Side chains at the interface of a minibinder and Darcynin 1

A glutamate projects from a helix of the bacterial protein Darcynin 1, one turn from a leucine, so that a negative charge lies beside a nonpolar surface. This protein is the target of an 81-residue minibinder. All structures and changes in binding described here are computed, and none has been checked by experiment.

Target sequence: MNHCFLMVQVLPAWLRLSRSERNRLFESEVLSLLPKHPGVSLRHFDCEAYTALCSDVLMLAVPDARALHFFVEALKDSALITEPYFEIRQIIPAWEDGFRAYEAGQEPKVMP

Starting binder sequence: GKYATVVAVYQRENGEIVALDLFKIKEATEEAVEKAEELARKHAKEKGYRIYSIDVEEFDTKKEMNKYASKFAPGAVKNVN

Modelled complex:
Amino acid sequence: MNHCFLMVQVLPAWLRLSRSERNRLFESEVLSLLPKHPGVSLRHFDCEAYTALCSDVLMLAVPDARALHFFVEALKDSALITEPYFEIRQIIPAWEDGFRAYEAGQEPKVMP
Amino acid sequence: GKYATVVAVYQRENGEIVALDLFKIKEATEEAVEKAEELARKHAKEKGYRIYSIDVEEFDTKKEMNKYASKFAPGAVKNVN
Repeated sequence: MNHCFLMVQVLPAWLRLSRSERNRLFESEVLSLLPKHPGVSLRHFDCEAYTALCSDVLMLAVPDARALHFFVEALKDSALITEPYFEIRQIIPAWEDGFRAYEAGQEPKVMP
Repeated sequence: GKYATVVAVYQRENGEIVALDLFKIKEATEEAVEKAEELARKHAKEKGYRIYSIDVEEFDTKKEMNKYASKFAPGAVKNVN
């Protein structure tokens, strides 16, 4: 497992904030966690226009399950979640091309 | 205001946000902000990062600035003046 997709839903309190306030909070509550969790990186996606399931996806790259666990706990303690400004709808851990890694461990016995 | 922070956020070319710096400014002048931005661009160039964002926040008191800065890892926090 080397990735996690966090499906989050924006809440009315966030929508009442100015752009400047939103930027400040994203930096102080989310991005500030990255130096504290070595090997974790993040990409942010807007999806509200395309689905009712969530407003945003945070795609995390993580070095292992322990790093993911600690990052998610820290995020849940942040003002982003506790105020609340966003609600976590789904936490989807994943292994990029894990099928290929599995097959590599099953290497063929015979080569043509 | 008198006090400010400049937060520079760094990303890889593929869009992954990987790091940031917070620059503390005890006297918020145009020159101090420009210096912080210069340091951030230099760091990004040295690491091969793109700048995702640079945001300036002003504070009325040193206590408010330091409370905001305390959200960031000590190694990411720098002083300009």

The glutamate is Glu27. It shares a helical stretch of the target with Arg24, Leu31, Leu34 and Pro35, next to a strand carrying Ser41, Leu42 and Arg43. Each round makes one or two substitutions in the parent, the best binder so far, and compares the variant with it.

Round 1 combines E16L and F72E. The thing to know about this pair is that it greatly weakens the predicted interaction. In the parent, Glu16 hydrogen-bonds to target Ser41, and Phe72 rests against target Glu27, Ser28 and Ser32. The variant cannot be placed reliably. A carboxylate near Glu27 may be repelled, but leucine also cannot make the hydrogen bond, so either could be responsible. Neither is kept.

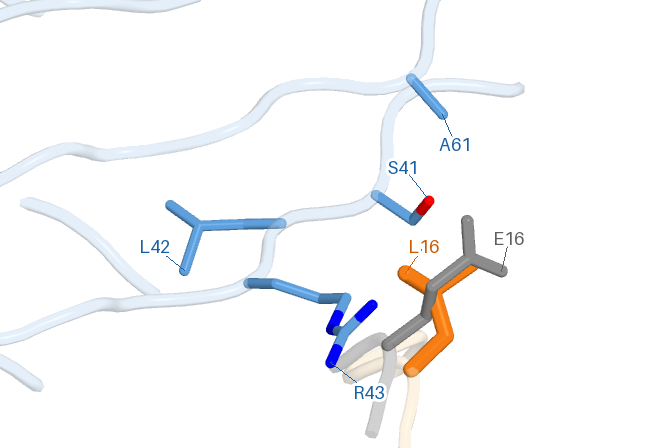
E16L, overlaid on the parent's pose near target Ser41 and Arg43, with the old side chain gray, the new one orange and target residues blue. Throughout, dashed lines are the polar contacts of just the one model drawn; the text counts only contacts that most of the models share.

In round 2, the mutant with E57T and F59W is classified by prediction as strongly affinity-enhancing. On the binder's third strand, Thr57 retains contact with target Arg24, and Trp59 reaches that arginine where phenylalanine had no stable partner. A broad indole ring suits arginine's flat, charged end, although the credit cannot be divided. Binder Tyr68 also gains a hydrogen bond to the Arg24 backbone. This variant becomes the parent.

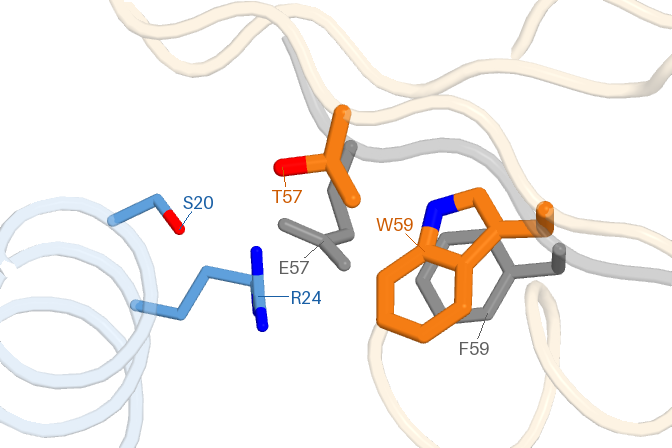
E57T and F59W beside target Ser20 and Arg24.

If V7I is applied, in round 3, binding is expected to go down. Either side chain meets target Glu27 from the first strand, but binder Leu20 loses contact with target Ser32 and Pro35, and binder Lys71 loses its backbone hydrogen bond to Ser32. The extra carbon may push the surfaces apart. Valine stays.

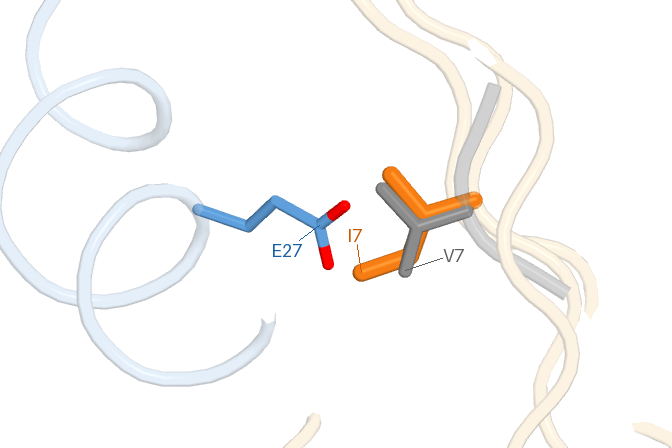
V7I beside target Glu27.

Against the parent, V7K in round 4 is predicted to make a far poorer binder. Lysine might seem a natural partner for target Glu27, yet no dependable bound arrangement emerges. As with isoleucine, the space that valine fills may be too small, and the substitution is dropped.

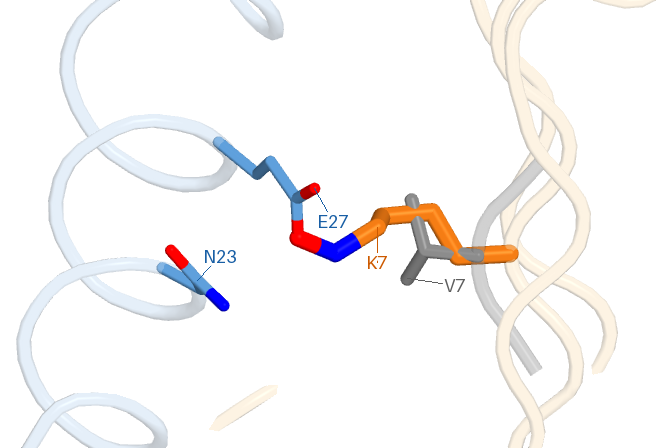
V7K with target Asn23 and Glu27.

As for A73K and A76T in round 5, predicted binding improves. In the loop after the binder's second helix, Ala73 touched only target Lys36. Lys73 keeps that contact, lies against target Pro35 and hydrogen-bonds to its backbone, while Thr76 newly reaches the same proline. The loop appears to grip the end of the target helix more fully, and both substitutions pass into the parent.

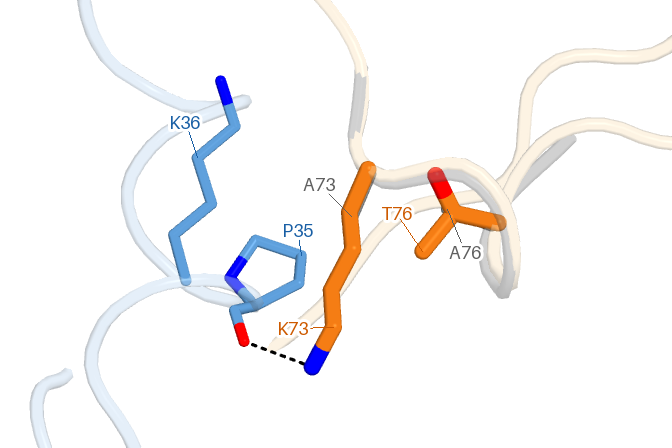
A73K and A76T with target Pro35 and Lys36.

Round 6 pairs I17V with F72I, and the point to note is a much weaker modelled interaction. On the second strand, Val17 preserves the backbone hydrogen bond to target Leu42 but no longer reaches target Leu31. Ile72 only grazes the helix that phenylalanine covered. Both losses of packing plausibly contribute, and the parent stands.

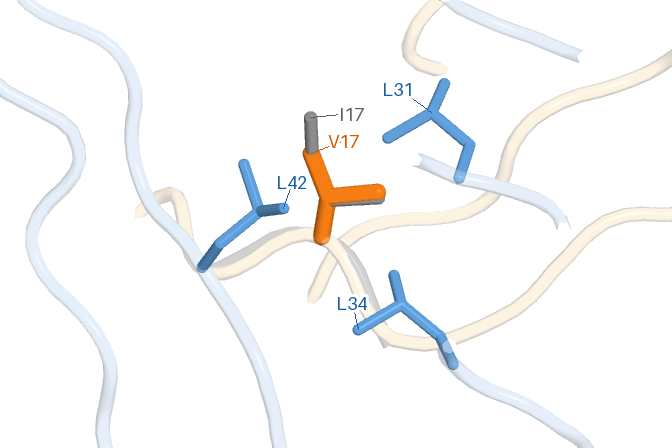
I17V among target Leu31, Leu34 and Leu42.

The round 7 mutant, G15N, is classed as neutral for predicted affinity. Glycine and asparagine alike only skim target Leu42 and Arg43, which suggests a peripheral position. A new hydrogen bond between binder Asp55 and target Asn23 brings no evident benefit, and glycine is retained.

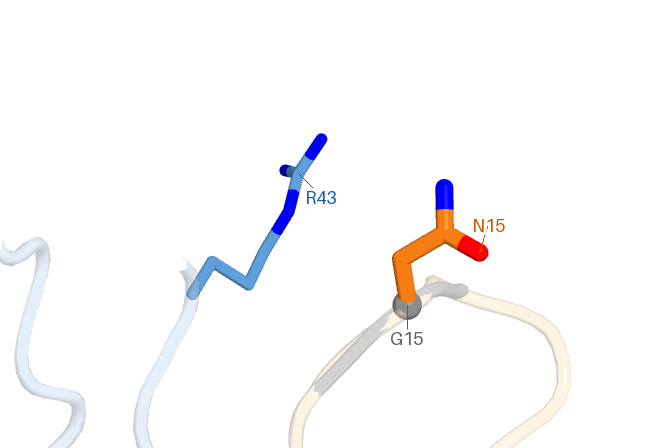
G15N near target Arg43.

If the binder receives D55A, in round 8, predicted binding falls. Asp55, on the third strand, lies against target Glu27 despite their like charges. Alanine removes that repulsion but hardly reaches the glutamate, and binder Lys73 slips off target Lys36. The packing seems to be worth more than the charge costs, and Asp55 remains.

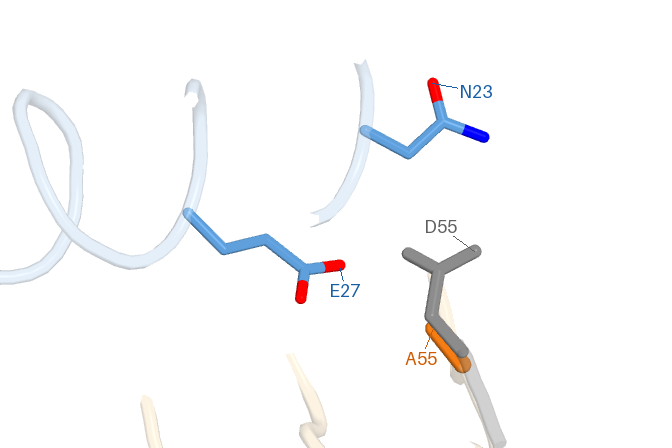
D55A with target Asn23 and Glu27.

Compared with the parent, V9R with E16T in round 9 is predicted to give a much poorer binder. The parent's Val9 sits against target Leu31 and its Glu16 against target Ser41 and Arg43, whereas the variant's placement is uncertain. A long, charged arginine would be a poor match for leucine, though its effect is not isolated. Both are discarded.

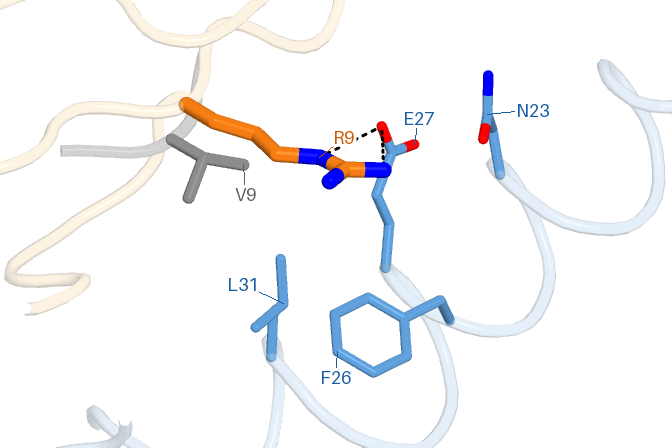
V9R with target Phe26, Glu27 and Leu31.

In the case of I17E, round 10, computed binding suffers badly. The backbone hydrogen bond to target Leu42 survives, as does contact with target Leu31, but packing against Leu34 and Leu42 disappears. Backbone pairing alone is apparently insufficient, and this cluster of target leucines offers a carboxylate little in exchange for the water it must shed. Ile17 stays.

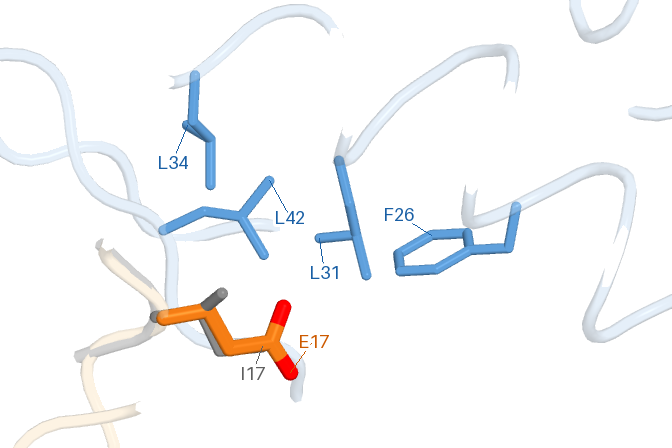
I17E among target Leu31, Leu34 and Leu42.

Round 11 brings V7E and L20V, and what matters is that they sharply weaken the predicted interaction. Glu7 sets a negative charge beside target Glu27, which loses its hydrogen bond from binder Tyr68 and its contact with binder Phe72. Binder Val20 still meets target Leu31 and also reaches Pro35. Repulsion is a plausible cause, though unproven in a pair. The parent is unchanged.

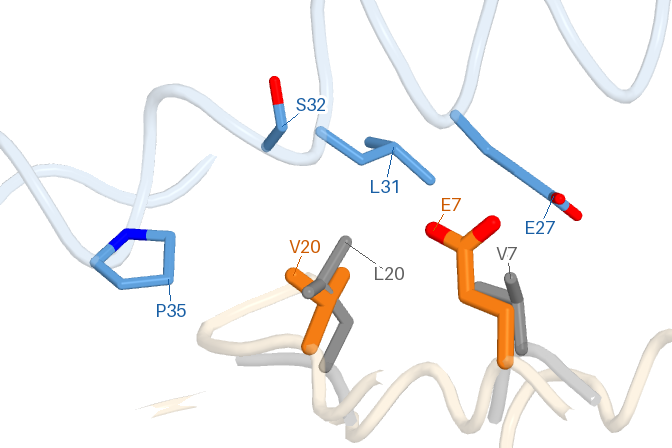
V7E and L20V with target Glu27, Leu31 and Pro35.

The N14H mutant of round 12 is computed to be affinity-neutral. Either loop residue merely brushes target Arg43, and binder Glu16 parts from target Ser41 at no apparent cost. Histidine is not carried forward.

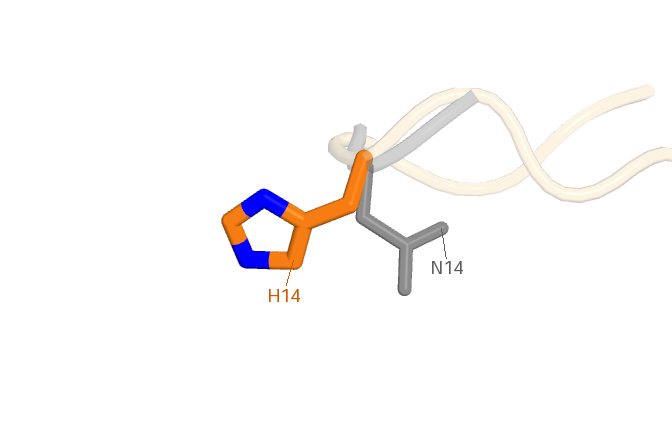
N14H, with no target residue near enough to be drawn.

If K71N is introduced, in round 13, binding is expected to stay about flat. On the second helix, asparagine keeps the contact with target Ser28 and the backbone hydrogen bond to target Lys36, while giving up the bond to Ser32 and the salt bridge with Glu29. Water competes for exposed charges, which may explain why the bridge counts for little. The parent keeps lysine.

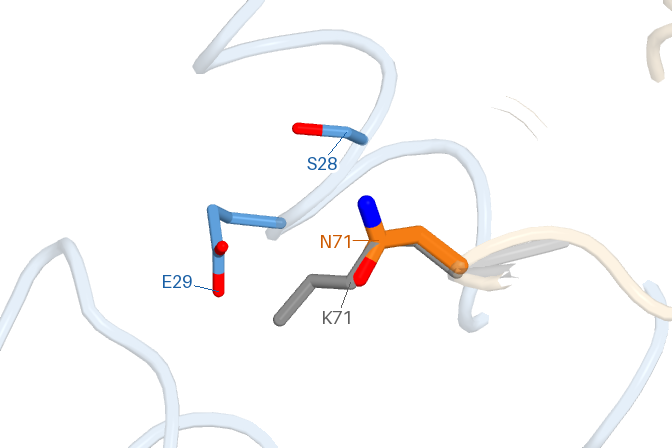
K71N beside target Ser28 and Glu29.

Relative to the parent, E16T with T57E in round 14 is predicted to leave a poorer binder. Thr16 holds target Ser41 but loses Arg43, and binder Lys73 loses target Lys36. Glu57 adds a salt bridge with target Arg24 and a hydrogen bond to target Ser20. The polar gains seemingly fail to offset the losses, but the contacts do not settle which substitution is at fault. Neither is adopted.

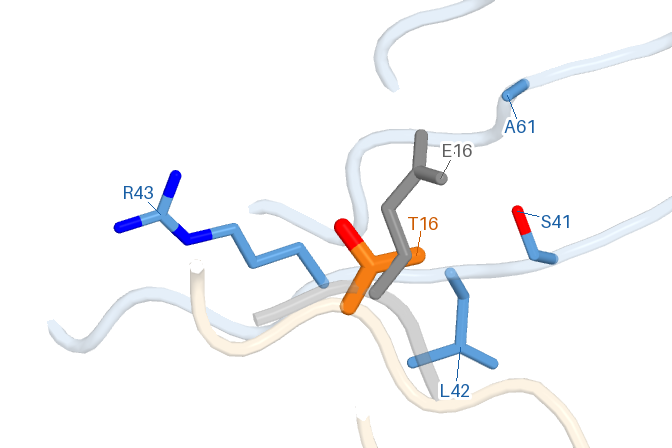
E16T near target Ser41 and Arg43.

With V7N and F72R in round 15, modelled binding suffers severely. The parent's Val7 and Phe72 both present nonpolar surfaces to target Glu27, and with polar replacements no trustworthy complex is found. As in round 4, offering this glutamate a positive charge does not appear to make up for a close fit. The pair is rejected.

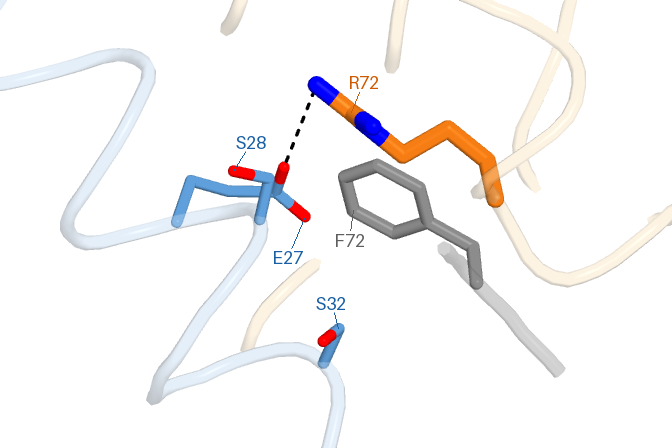
F72R with target Glu27, Ser28 and Ser32.

The thing to know about A19T, in round 16, is that it strengthens the predicted interaction. Alanine on the second strand had no lasting target contact, and threonine only just reaches target Pro35. Binder Arg12, however, gains a hydrogen bond to target Ser41. The benefit may be indirect, since threonine favors strands and could steady the sheet. The variant becomes the parent.

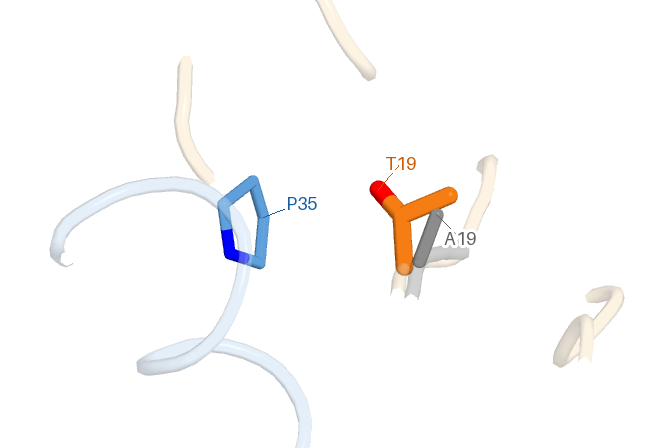
A19T near target Pro35.

In round 17, the mutant with E16R and Y68W is classified as reducing predicted affinity. Arg16 leaves target Ser41 and reaches target His3, Ala61 and Met111. Trp68 still lies against target Arg24 and Ser28, but lacks tyrosine's hydrogen bonds to Glu27 and the Arg24 backbone. Binder Arg12 also loses its bond to Ser41. These lost bonds may outweigh the new contacts, and the parent stands.

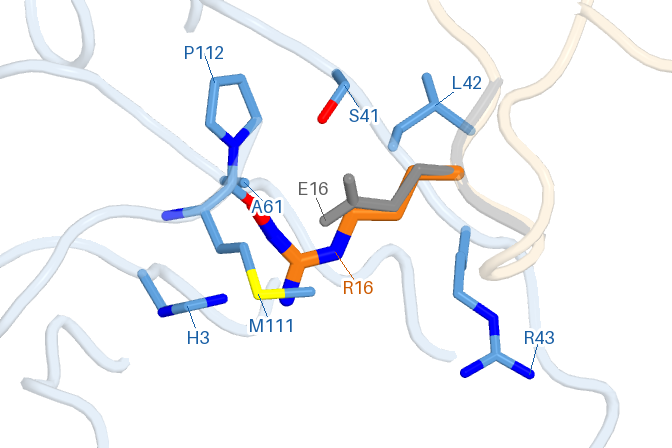
E16R with target His3, Arg43, Ala61 and Met111.

If R12S and L20P are applied, in round 18, computed binding drops steeply. Ser12 loses the hydrogen bond to target Ser41. Pro20 still touches target Leu31, but binder Ile17 comes away from target Leu34 and Leu42. Proline lacks a backbone amide hydrogen and may distort the strand that carries Ile17, though serine could share the blame. Neither is kept.

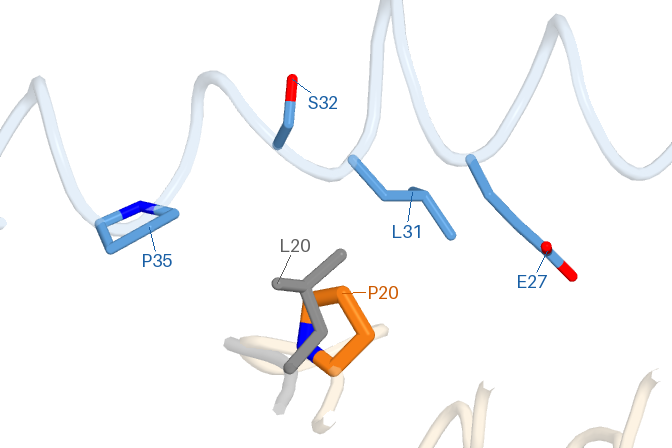
L20P with target Leu31, Ser32 and Pro35.

Against the parent, R12K with F72L in round 19 is predicted to yield a far poorer binder. The substitutions replace the arginine bonded to target Ser41 and the ring covering target Glu27, Ser28 and Ser32, and the variant has no convincing position on the target. Preserving charge and hydrophobicity without shape appears insufficient, and both are dropped.

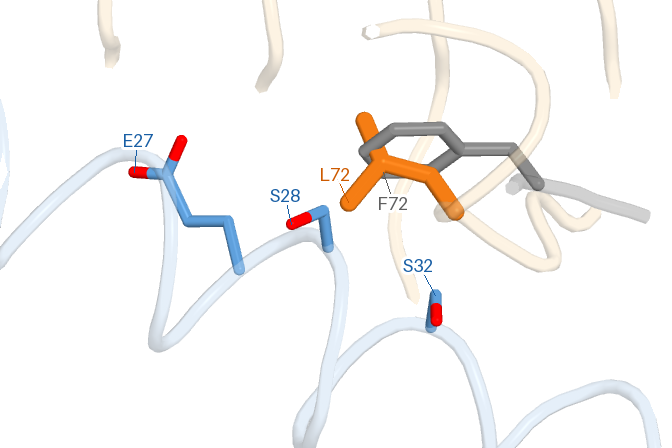
F72L, overlaid on the parent's pose beside target Glu27, Ser28 and Ser32.

The best design overall is the round 16 variant, carrying A19T, E57T, F59W, A73K and A76T. Its interface is modelled with confidence, and it is predicted to bind far better than the starting binder.

Final binder sequence: GKYATVVAVYQRENGEIVTLDLFKIKEATEEAVEKAEELARKHAKEKGYRIYSIDVTEWDTKKEMNKYASKFKPGTVKNVN

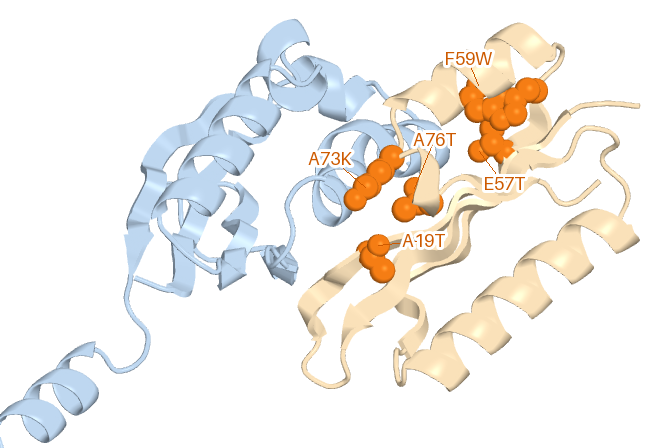
The final complex, with the target pale blue, the binder pale orange and side chains that differ from the start as orange spheres.

For this target, the predictions favor a closely fitted nonpolar center. Binder Ile17 covers target Leu31, Leu34 and Leu42 while pairing with the target strand, and binder Val9 and Leu20 join it on Leu31. Around target Glu27, they favor a compact Val7, an Asp55 long enough to make contact and, on evidence from paired substitutions only, an aromatic Phe72 and a hydrogen-bonding Tyr68. At the edges, they favor Thr57 with Trp59 against target Arg24, Lys73 with Thr76 against target Pro35, and a strand-forming Thr19.

Binder positions 14, 15 and 71 tolerate the substitutions tried. The predictions argue against bulk or charge at position 7 and an acid among the target's leucines, and less directly against proline in the second strand or loss of the ring at position 72. In general, they favor preserving packing over pursuing complementary charges.